Side-chain substitutions in a minibinder against a Chloroflexota protein

The starting design is a 73-residue helical minibinder that lies across strands and loops of a sulfatase-modifying factor enzyme-like domain-containing protein from unclassified Chloroflexota. Nothing here is measured: every structure and outcome is a computed prediction.

Target sequence: MSVAEPDTVIVPPGDALLGDPVRTEHVNVFAIARRPVTNAEYARYRPAHAPADDAPVRGLSWADAVGYCRWLTTSTGHIYRLPDEREWEKAARAGVLEEPGQLEWTNSWAEGRVLRGGDDPARRRYAGDDLAEVGFRVVRGMTGR

Starting binder: SIYEIVLNQMKKLIIKLLKEPGAIEKEFDKKKDEFIKATAPKLSKEELEKLEDFAFQEDGVDFANENWGKDLQ

Computed backbone of the complex, before any changes:
Amino acid sequence: MSVAEPDTVIVPPGDALLGDPVRTEHVNVFAIARRPVTNAEYARYRPAHAPADDAPVRGLSWADAVGYCRWLTTSTGHIYRLPDEREWEKAARAGVLEEPGQLEWTNSWAEGRVLRGGDDPARRRYAGDDLAEVGFRVVRGMTGR
Amino acid sequence: SIYEIVLNQMKKLIIKLLKEPGAIEKEFDKKKDEFIKATAPKLSKEELEKLEDFAFQEDGVDFANENWGKDLQ
């Protein structure tokens, strides 16, 4: 267990005003990283990844992001996953996310795999053929030590 | 019973910690573990295992989700 874990912030469970137009939705407790996964962090999983700087990683497929979460889970012993879109939006509206402007993978599906990010926390987007700007952040599961 | 008292105290601790602004998951786990260590001498081995399972497994998470915003007795 030598991999550094991201700092995560607990978002309490309960009702949140989500969507456009807003409606009340229940979201269970979760812990979400304040920042997107960086190139340096991703390079620990994929050493050939470049650059290895502290900028948010981008240009990854959804499968790449899931692979990172699985690797982080195995390496740390804590469960990591992508956020659902409602978790992402609740955290964004609560002001706990840093760097929410880049598109990020979620674990949600609608007309396609759902992306979140940008200036409007309620806006749902879908990946087209162009994935060049998509990154991700992680949620830590609440079970385990 | 003593176990029931300790379990109720753990439940109150969980809700208290979740109400703290900017709560970090590592501190949440640390505070639960400190409580378990402090109460362990009063519990049987079986009771301690049940408390640990509640504190760190799905039953405790379910409790938090189901009881947020409610007054605990």

The binder's A23, E25 and F28 gather around target I10, while binder E25 and D29 form salt bridges with target R140. Binder D33, E52, F56, E58 and V61 line the target's C-terminal stretch, M142 to R145. Binder N65 meets target N28 and V29, and binder W68 rests on target P12 and P13. Each candidate is made from the incumbent, the best design so far, and compared with it.

1. E52Y is predicted to bind far worse. Binder E52, in helix 3, forms a salt bridge with target R145, and the tyrosine variant has no reliable pose. Losing the negative charge beside that arginine is the likely cause.

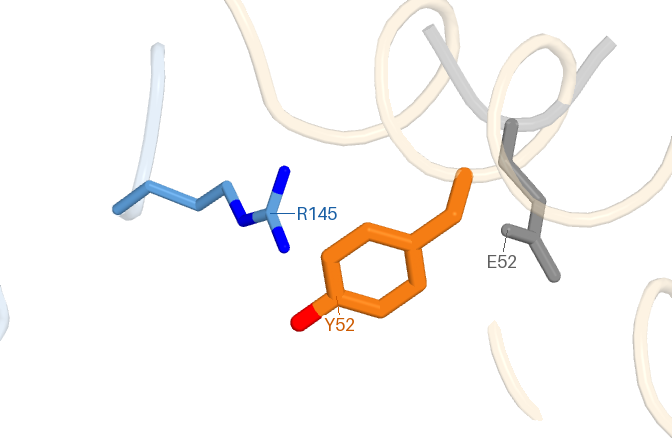
E52Y beside target R145, with the old side chain gray, the new one orange and target residues blue. Here and below, any dashes link polar atoms that lie close in one sampled model; the text goes by what most predictions agree on, which may be fewer bonds.

2. W68Y gives a predicted gain and becomes the incumbent. In this binder loop, tyrosine keeps the packing against target P12 and P13 but loses tryptophan's hydrogen bond to the P13 backbone. Aromatic rings stack well on prolines, and the smaller one may fit more easily, though the contacts alone don't explain the gain.

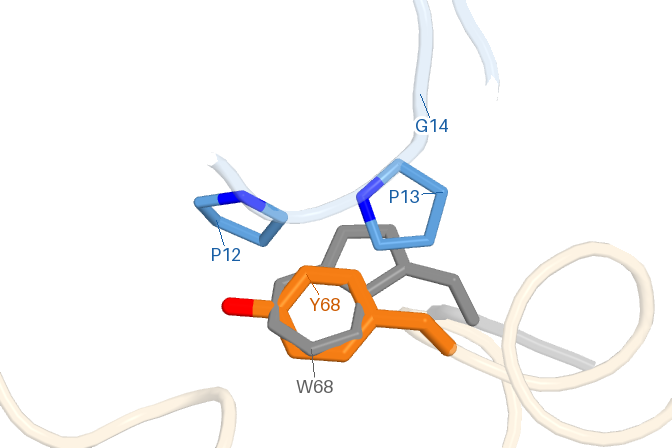
W68Y with target P12, P13 and G14.

3. N65T is expected to be a much weaker binder. The helix 4 asparagine lies against target N28 and hydrogen bonds to the V29 backbone, whereas the variant cannot be placed with confidence. Threonine is polar too, but probably too short to make that bond.

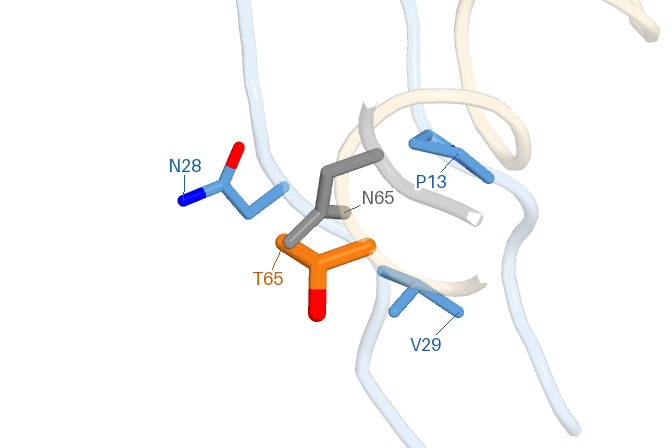
N65T laid onto the incumbent's pose, near target P13, N28 and V29.

4. L18V+K26L+F56I brings a large predicted loss, leaving no dependable pose. In the incumbent, binder L18 grazes the patch around target I10, binder K26 pairs with target D7, and binder F56 lies against target G144 and R145. Losing either the charge pair or the broad ring could matter, but the three effects cannot be separated.

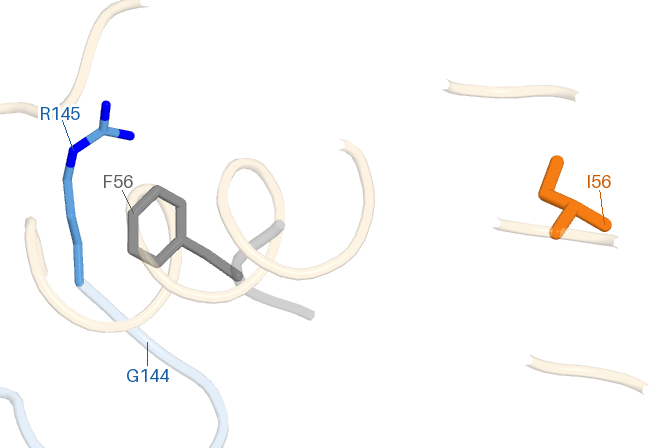
F56I laid onto the incumbent's pose, beside target G144 and R145.

5. I24T leaves predicted binding about the same and is not kept. Either residue in this binder loop only brushes target T8, I10 and R34, with threonine also near V9, which may explain the tolerance. Next door, binder E25 trades a hydrogen bond to target T8 for contact with M142.

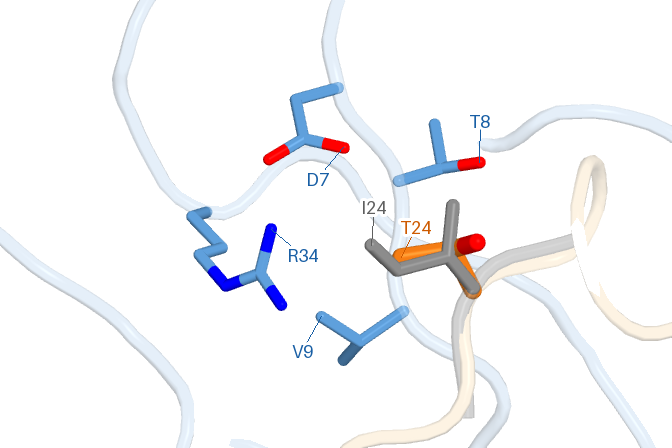
I24T with target D7, T8, V9 and R34.

6. With L18G, the design is predicted to bind far worse, and its placement becomes uncertain. This helix 1 leucine only skims target I10, P12, P13 and V29, so direct contacts explain little. Glycine may destabilize the helix or leave a cavity behind the binding face.

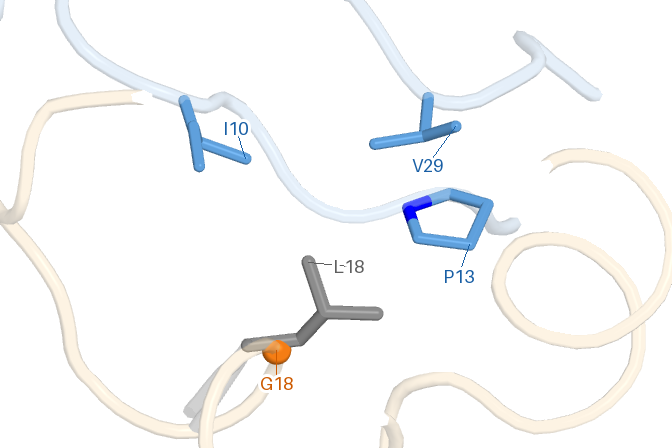
L18G laid onto the incumbent's pose, near target I10, P13 and V29.

7. A23I is expected to be a stronger binder and is carried forward with Y68. The loop residue keeps its backbone hydrogen bond and packing with target I10, and binder I24 gains contact with target D7. A larger hydrophobic side chain plausibly covers I10 more fully.

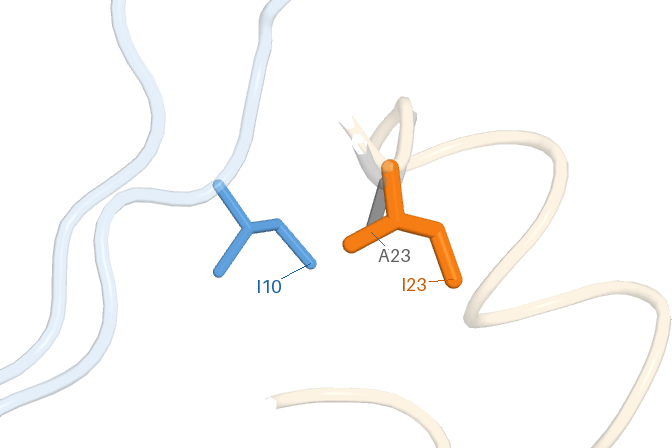
A23I against target I10.

8. N65L produces a large predicted loss, with no trustworthy pose. Leucine is close to asparagine in size but its side chain cannot hydrogen bond to the target's V29 backbone, which suggests that filling the space is not enough.

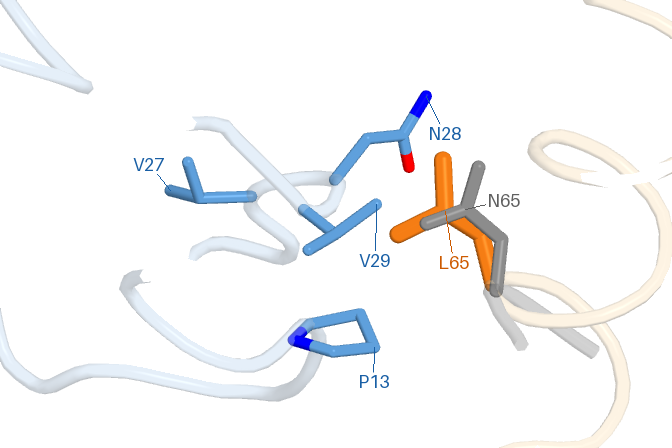
N65L with target P13, V27, N28 and V29.

9. Q57S is predicted to bind worse. The binder's loop glutamine lightly touches target T143 and G144, while serine reaches only T143. Binder L18 and E58 gain packing on target I10 and T143 respectively, so the contacts offer no clear reason for the loss.

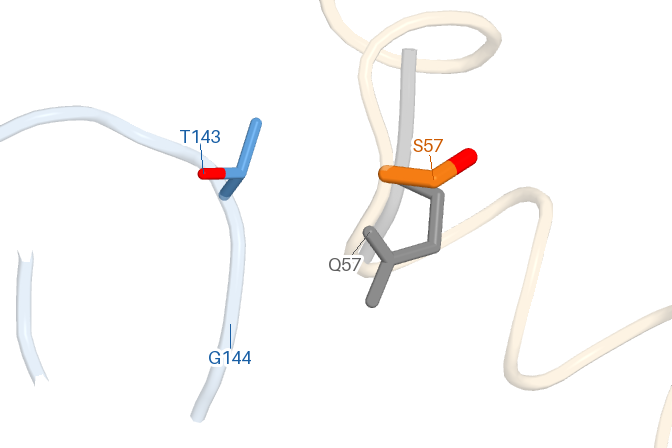
Q57S near target T143 and G144.

10. Q57D makes no real difference to predicted binding, so Q57 stays. Like serine, aspartate grazes only target T143, and binder E58 again settles against that threonine. Losing the light touch on target G144 is therefore unlikely to explain the serine result by itself.

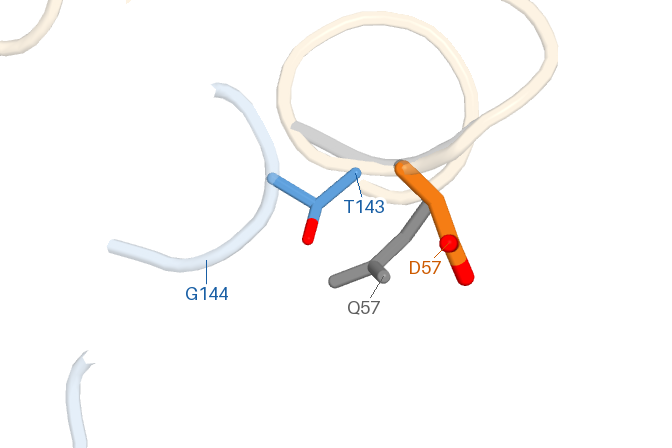
Q57D near target T143 and G144.

11. F28Y+D33G+I36E is expected to be a far weaker binder, and no reliable pose emerges. All three sit in helix 2, where F28 packs against target I10 and M142, D33 pairs with target R145, and I36 just reaches that arginine. A hydroxyl in a greasy contact, a missing salt bridge or a loosened helix could each contribute.

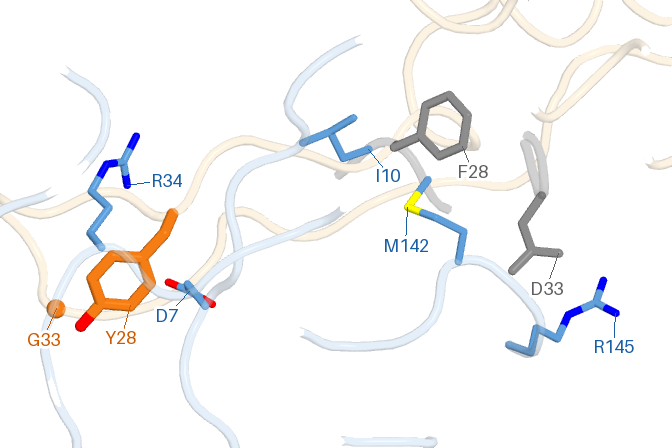
F28Y and D33G laid onto the incumbent's pose, with target D7, I10, R34, M142 and R145.

12. For I23R+A64I+N65H, the result is a large predicted loss without a credible pose. The candidate replaces the isoleucine on target I10, enlarges an alanine near target P13, and removes the amide bonded to target V29. The earlier results at binder position 65 make histidine a suspect, but no substitution is isolated.

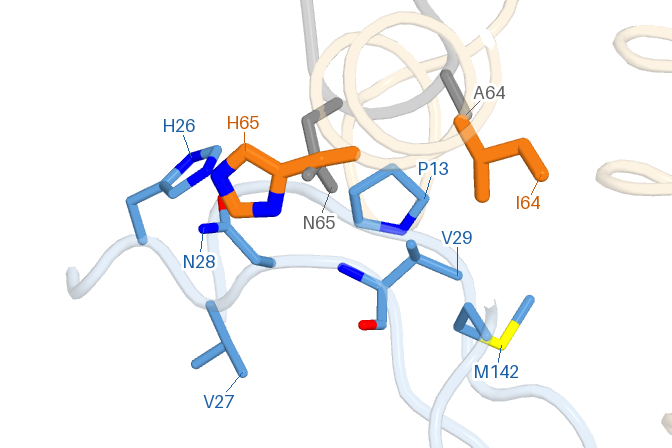
N65H and A64I laid onto the incumbent's pose, with target P13, N28, V29 and nearby residues.

13. I23D is predicted to bind much worse. Aspartate gains a salt bridge with target R34 but gives up both the backbone hydrogen bond and the packing with I10. Binder E25 and F56 lose contacts as well. A surface charge pair apparently cannot replace a snug fit against the target strand.

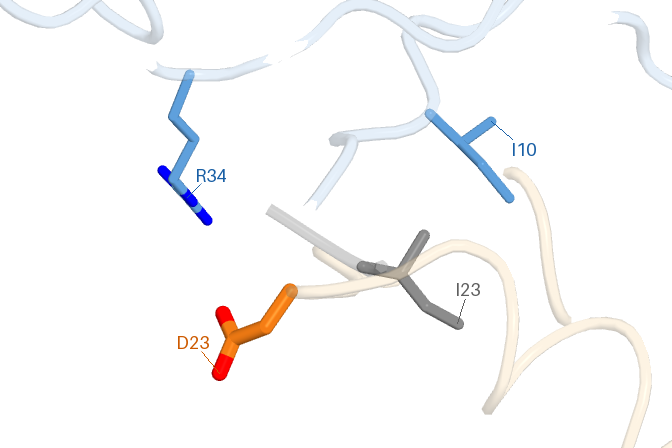
I23D with target I10 and R34.

14. I24T+E25A+A64I yields a predicted gain, and all three substitutions enter the incumbent. In helix 4, I64 packs against target P13 and V29, where alanine hardly reached P13. Binder A25 loses glutamate's salt bridge to target R140 and several other contacts, yet still touches R140 and keeps its backbone bond with T8. Binder T24 sits more loosely than I24, while L18 and E58 gain packing on target I10 and T143. The added hydrophobic contact at 64 is a plausible contributor, but neither A64I nor E25A is tested alone.

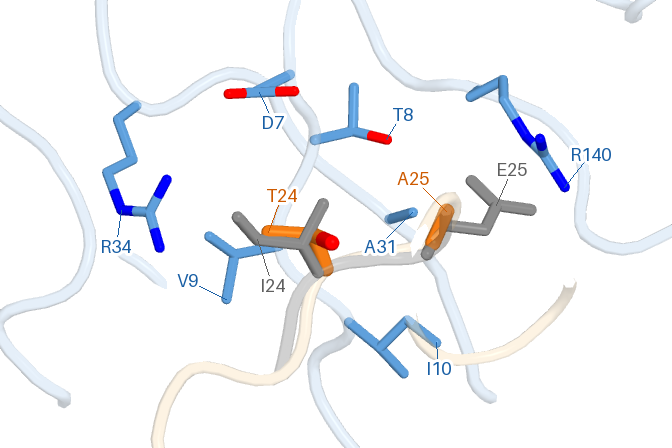
E25A and I24T with target D7 to I10, A31, R34 and R140.

15. E58Q is predicted to bind about equally well and is not adopted. Contact between this helix 4 residue and target T143 loosens, and binder G22 loses its backbone hydrogen bond to target R34. Neither interaction seems decisive.

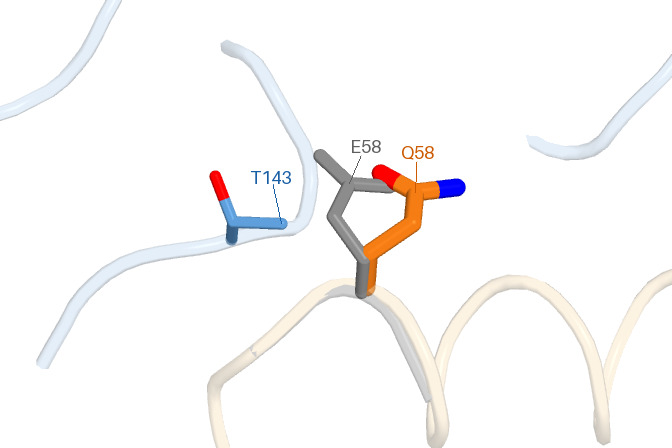
E58Q beside target T143.

16. E20Q leaves the prediction essentially unchanged, and the incumbent stands. Neither side chain makes a lasting target contact from this binder loop, so the charge probably matters little.

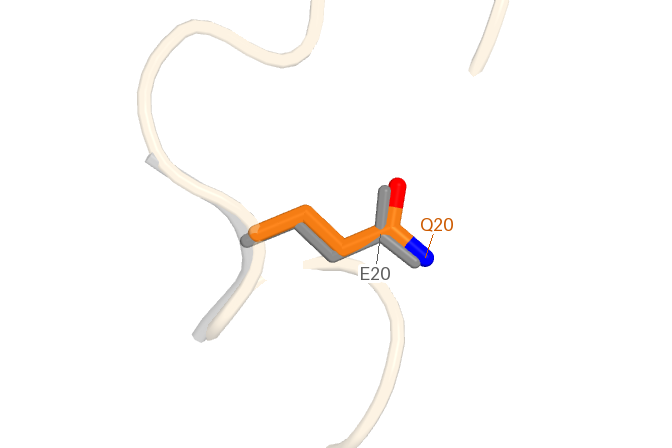
E20Q, with no target residue close enough to draw.

17. N65Y comes out as a large predicted loss. Tyrosine packs against target P13 instead of engaging N28 and the V29 backbone. Some new contacts form elsewhere, but binder F56 loses its backbone bond to target G144, and binder L18 and V61 lose their packing on target I10 and M142. As with threonine and leucine, the missing amide is the likely problem.

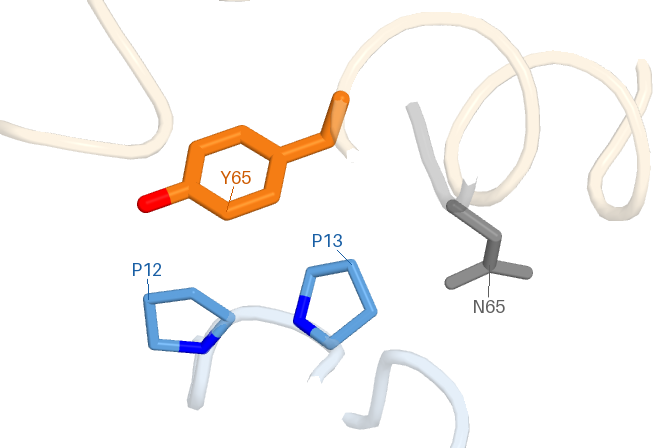
N65Y near target P12 and P13, with the old binder laid onto the new pose.

18. I36W+E52Q+F56N is expected to be a much weaker binder. Neither W36 nor Q52 holds a steady target contact, and N56 keeps the backbone bond to target G144 without the ring's packing. Target R145 loses its salt bridges to both binder E52 and D33, which probably outweighs new contacts between binder K26 and target E5. The blame cannot be divided among the three.

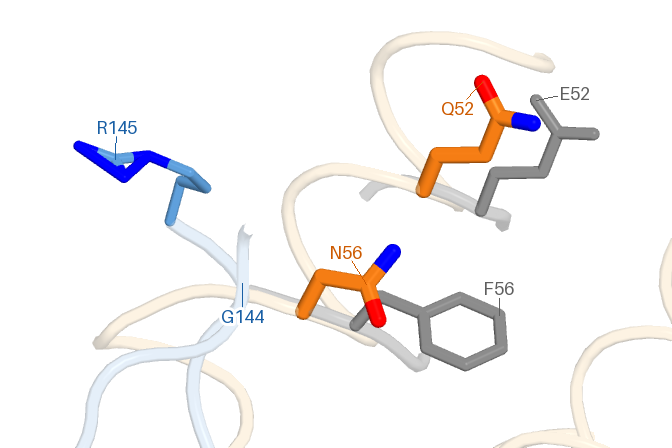
F56N and E52Q with target G144 and R145.

19. E52F is predicted to bind far worse. Phenylalanine finds no stable partner and the pose shifts, with binder F56 moving from target R145 to V29 and M142, and binder D33 losing its bridge to R145. Together with E52Y, this suggests that the glutamate helps hold the target's tail in place.

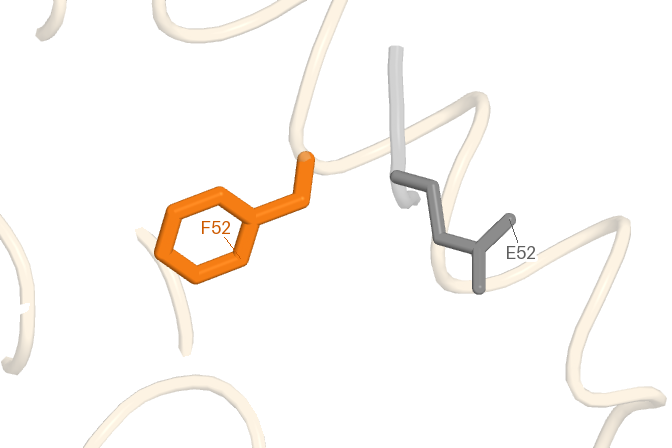
E52F, with the old binder laid onto the new pose and no target residue close enough to draw.

The best design overall is candidate 14, which carries A23I+I24T+E25A+A64I+W68Y and is predicted to bind far better than the start.

Final binder: SIYEIVLNQMKKLIIKLLKEPGITAKEFDKKKDEFIKATAPKLSKEELEKLEDFAFQEDGVDFINENYGKDLQ

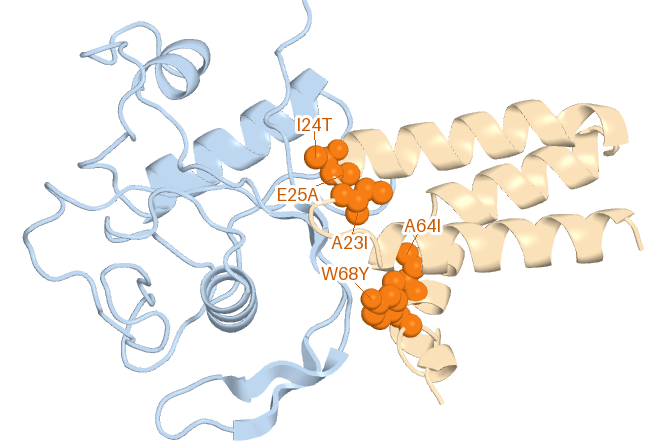
The final complex, with the target pale blue, the binder pale orange and side chains that differ from the start as orange spheres.

The predictions favor a binder that hydrogen bonds to the backbone of target T8 and I10 and surrounds I10 with hydrophobic side chains, here L18, I23 and F28. Around target P12, P13 and V29, they favor tyrosine at binder position 68, possibly isoleucine at 64, and especially asparagine at 65, whose amide can bond to the target backbone. At the target's C-terminal end, the preferred design offers acids to the arginines (D29 to R140, D33 and E52 to R145), with binder F56 against G144 and R145 and binder V61 against M142.

Binder positions 20, 24 and 58 tolerate the polar substitutions tried, 57 accepts aspartate but not serine, and 25 can do without its charge, at least alongside T24 and I64. The predictions argue against aspartate at 23, glycine at 18, an aromatic ring at 52 and every replacement tried for N65.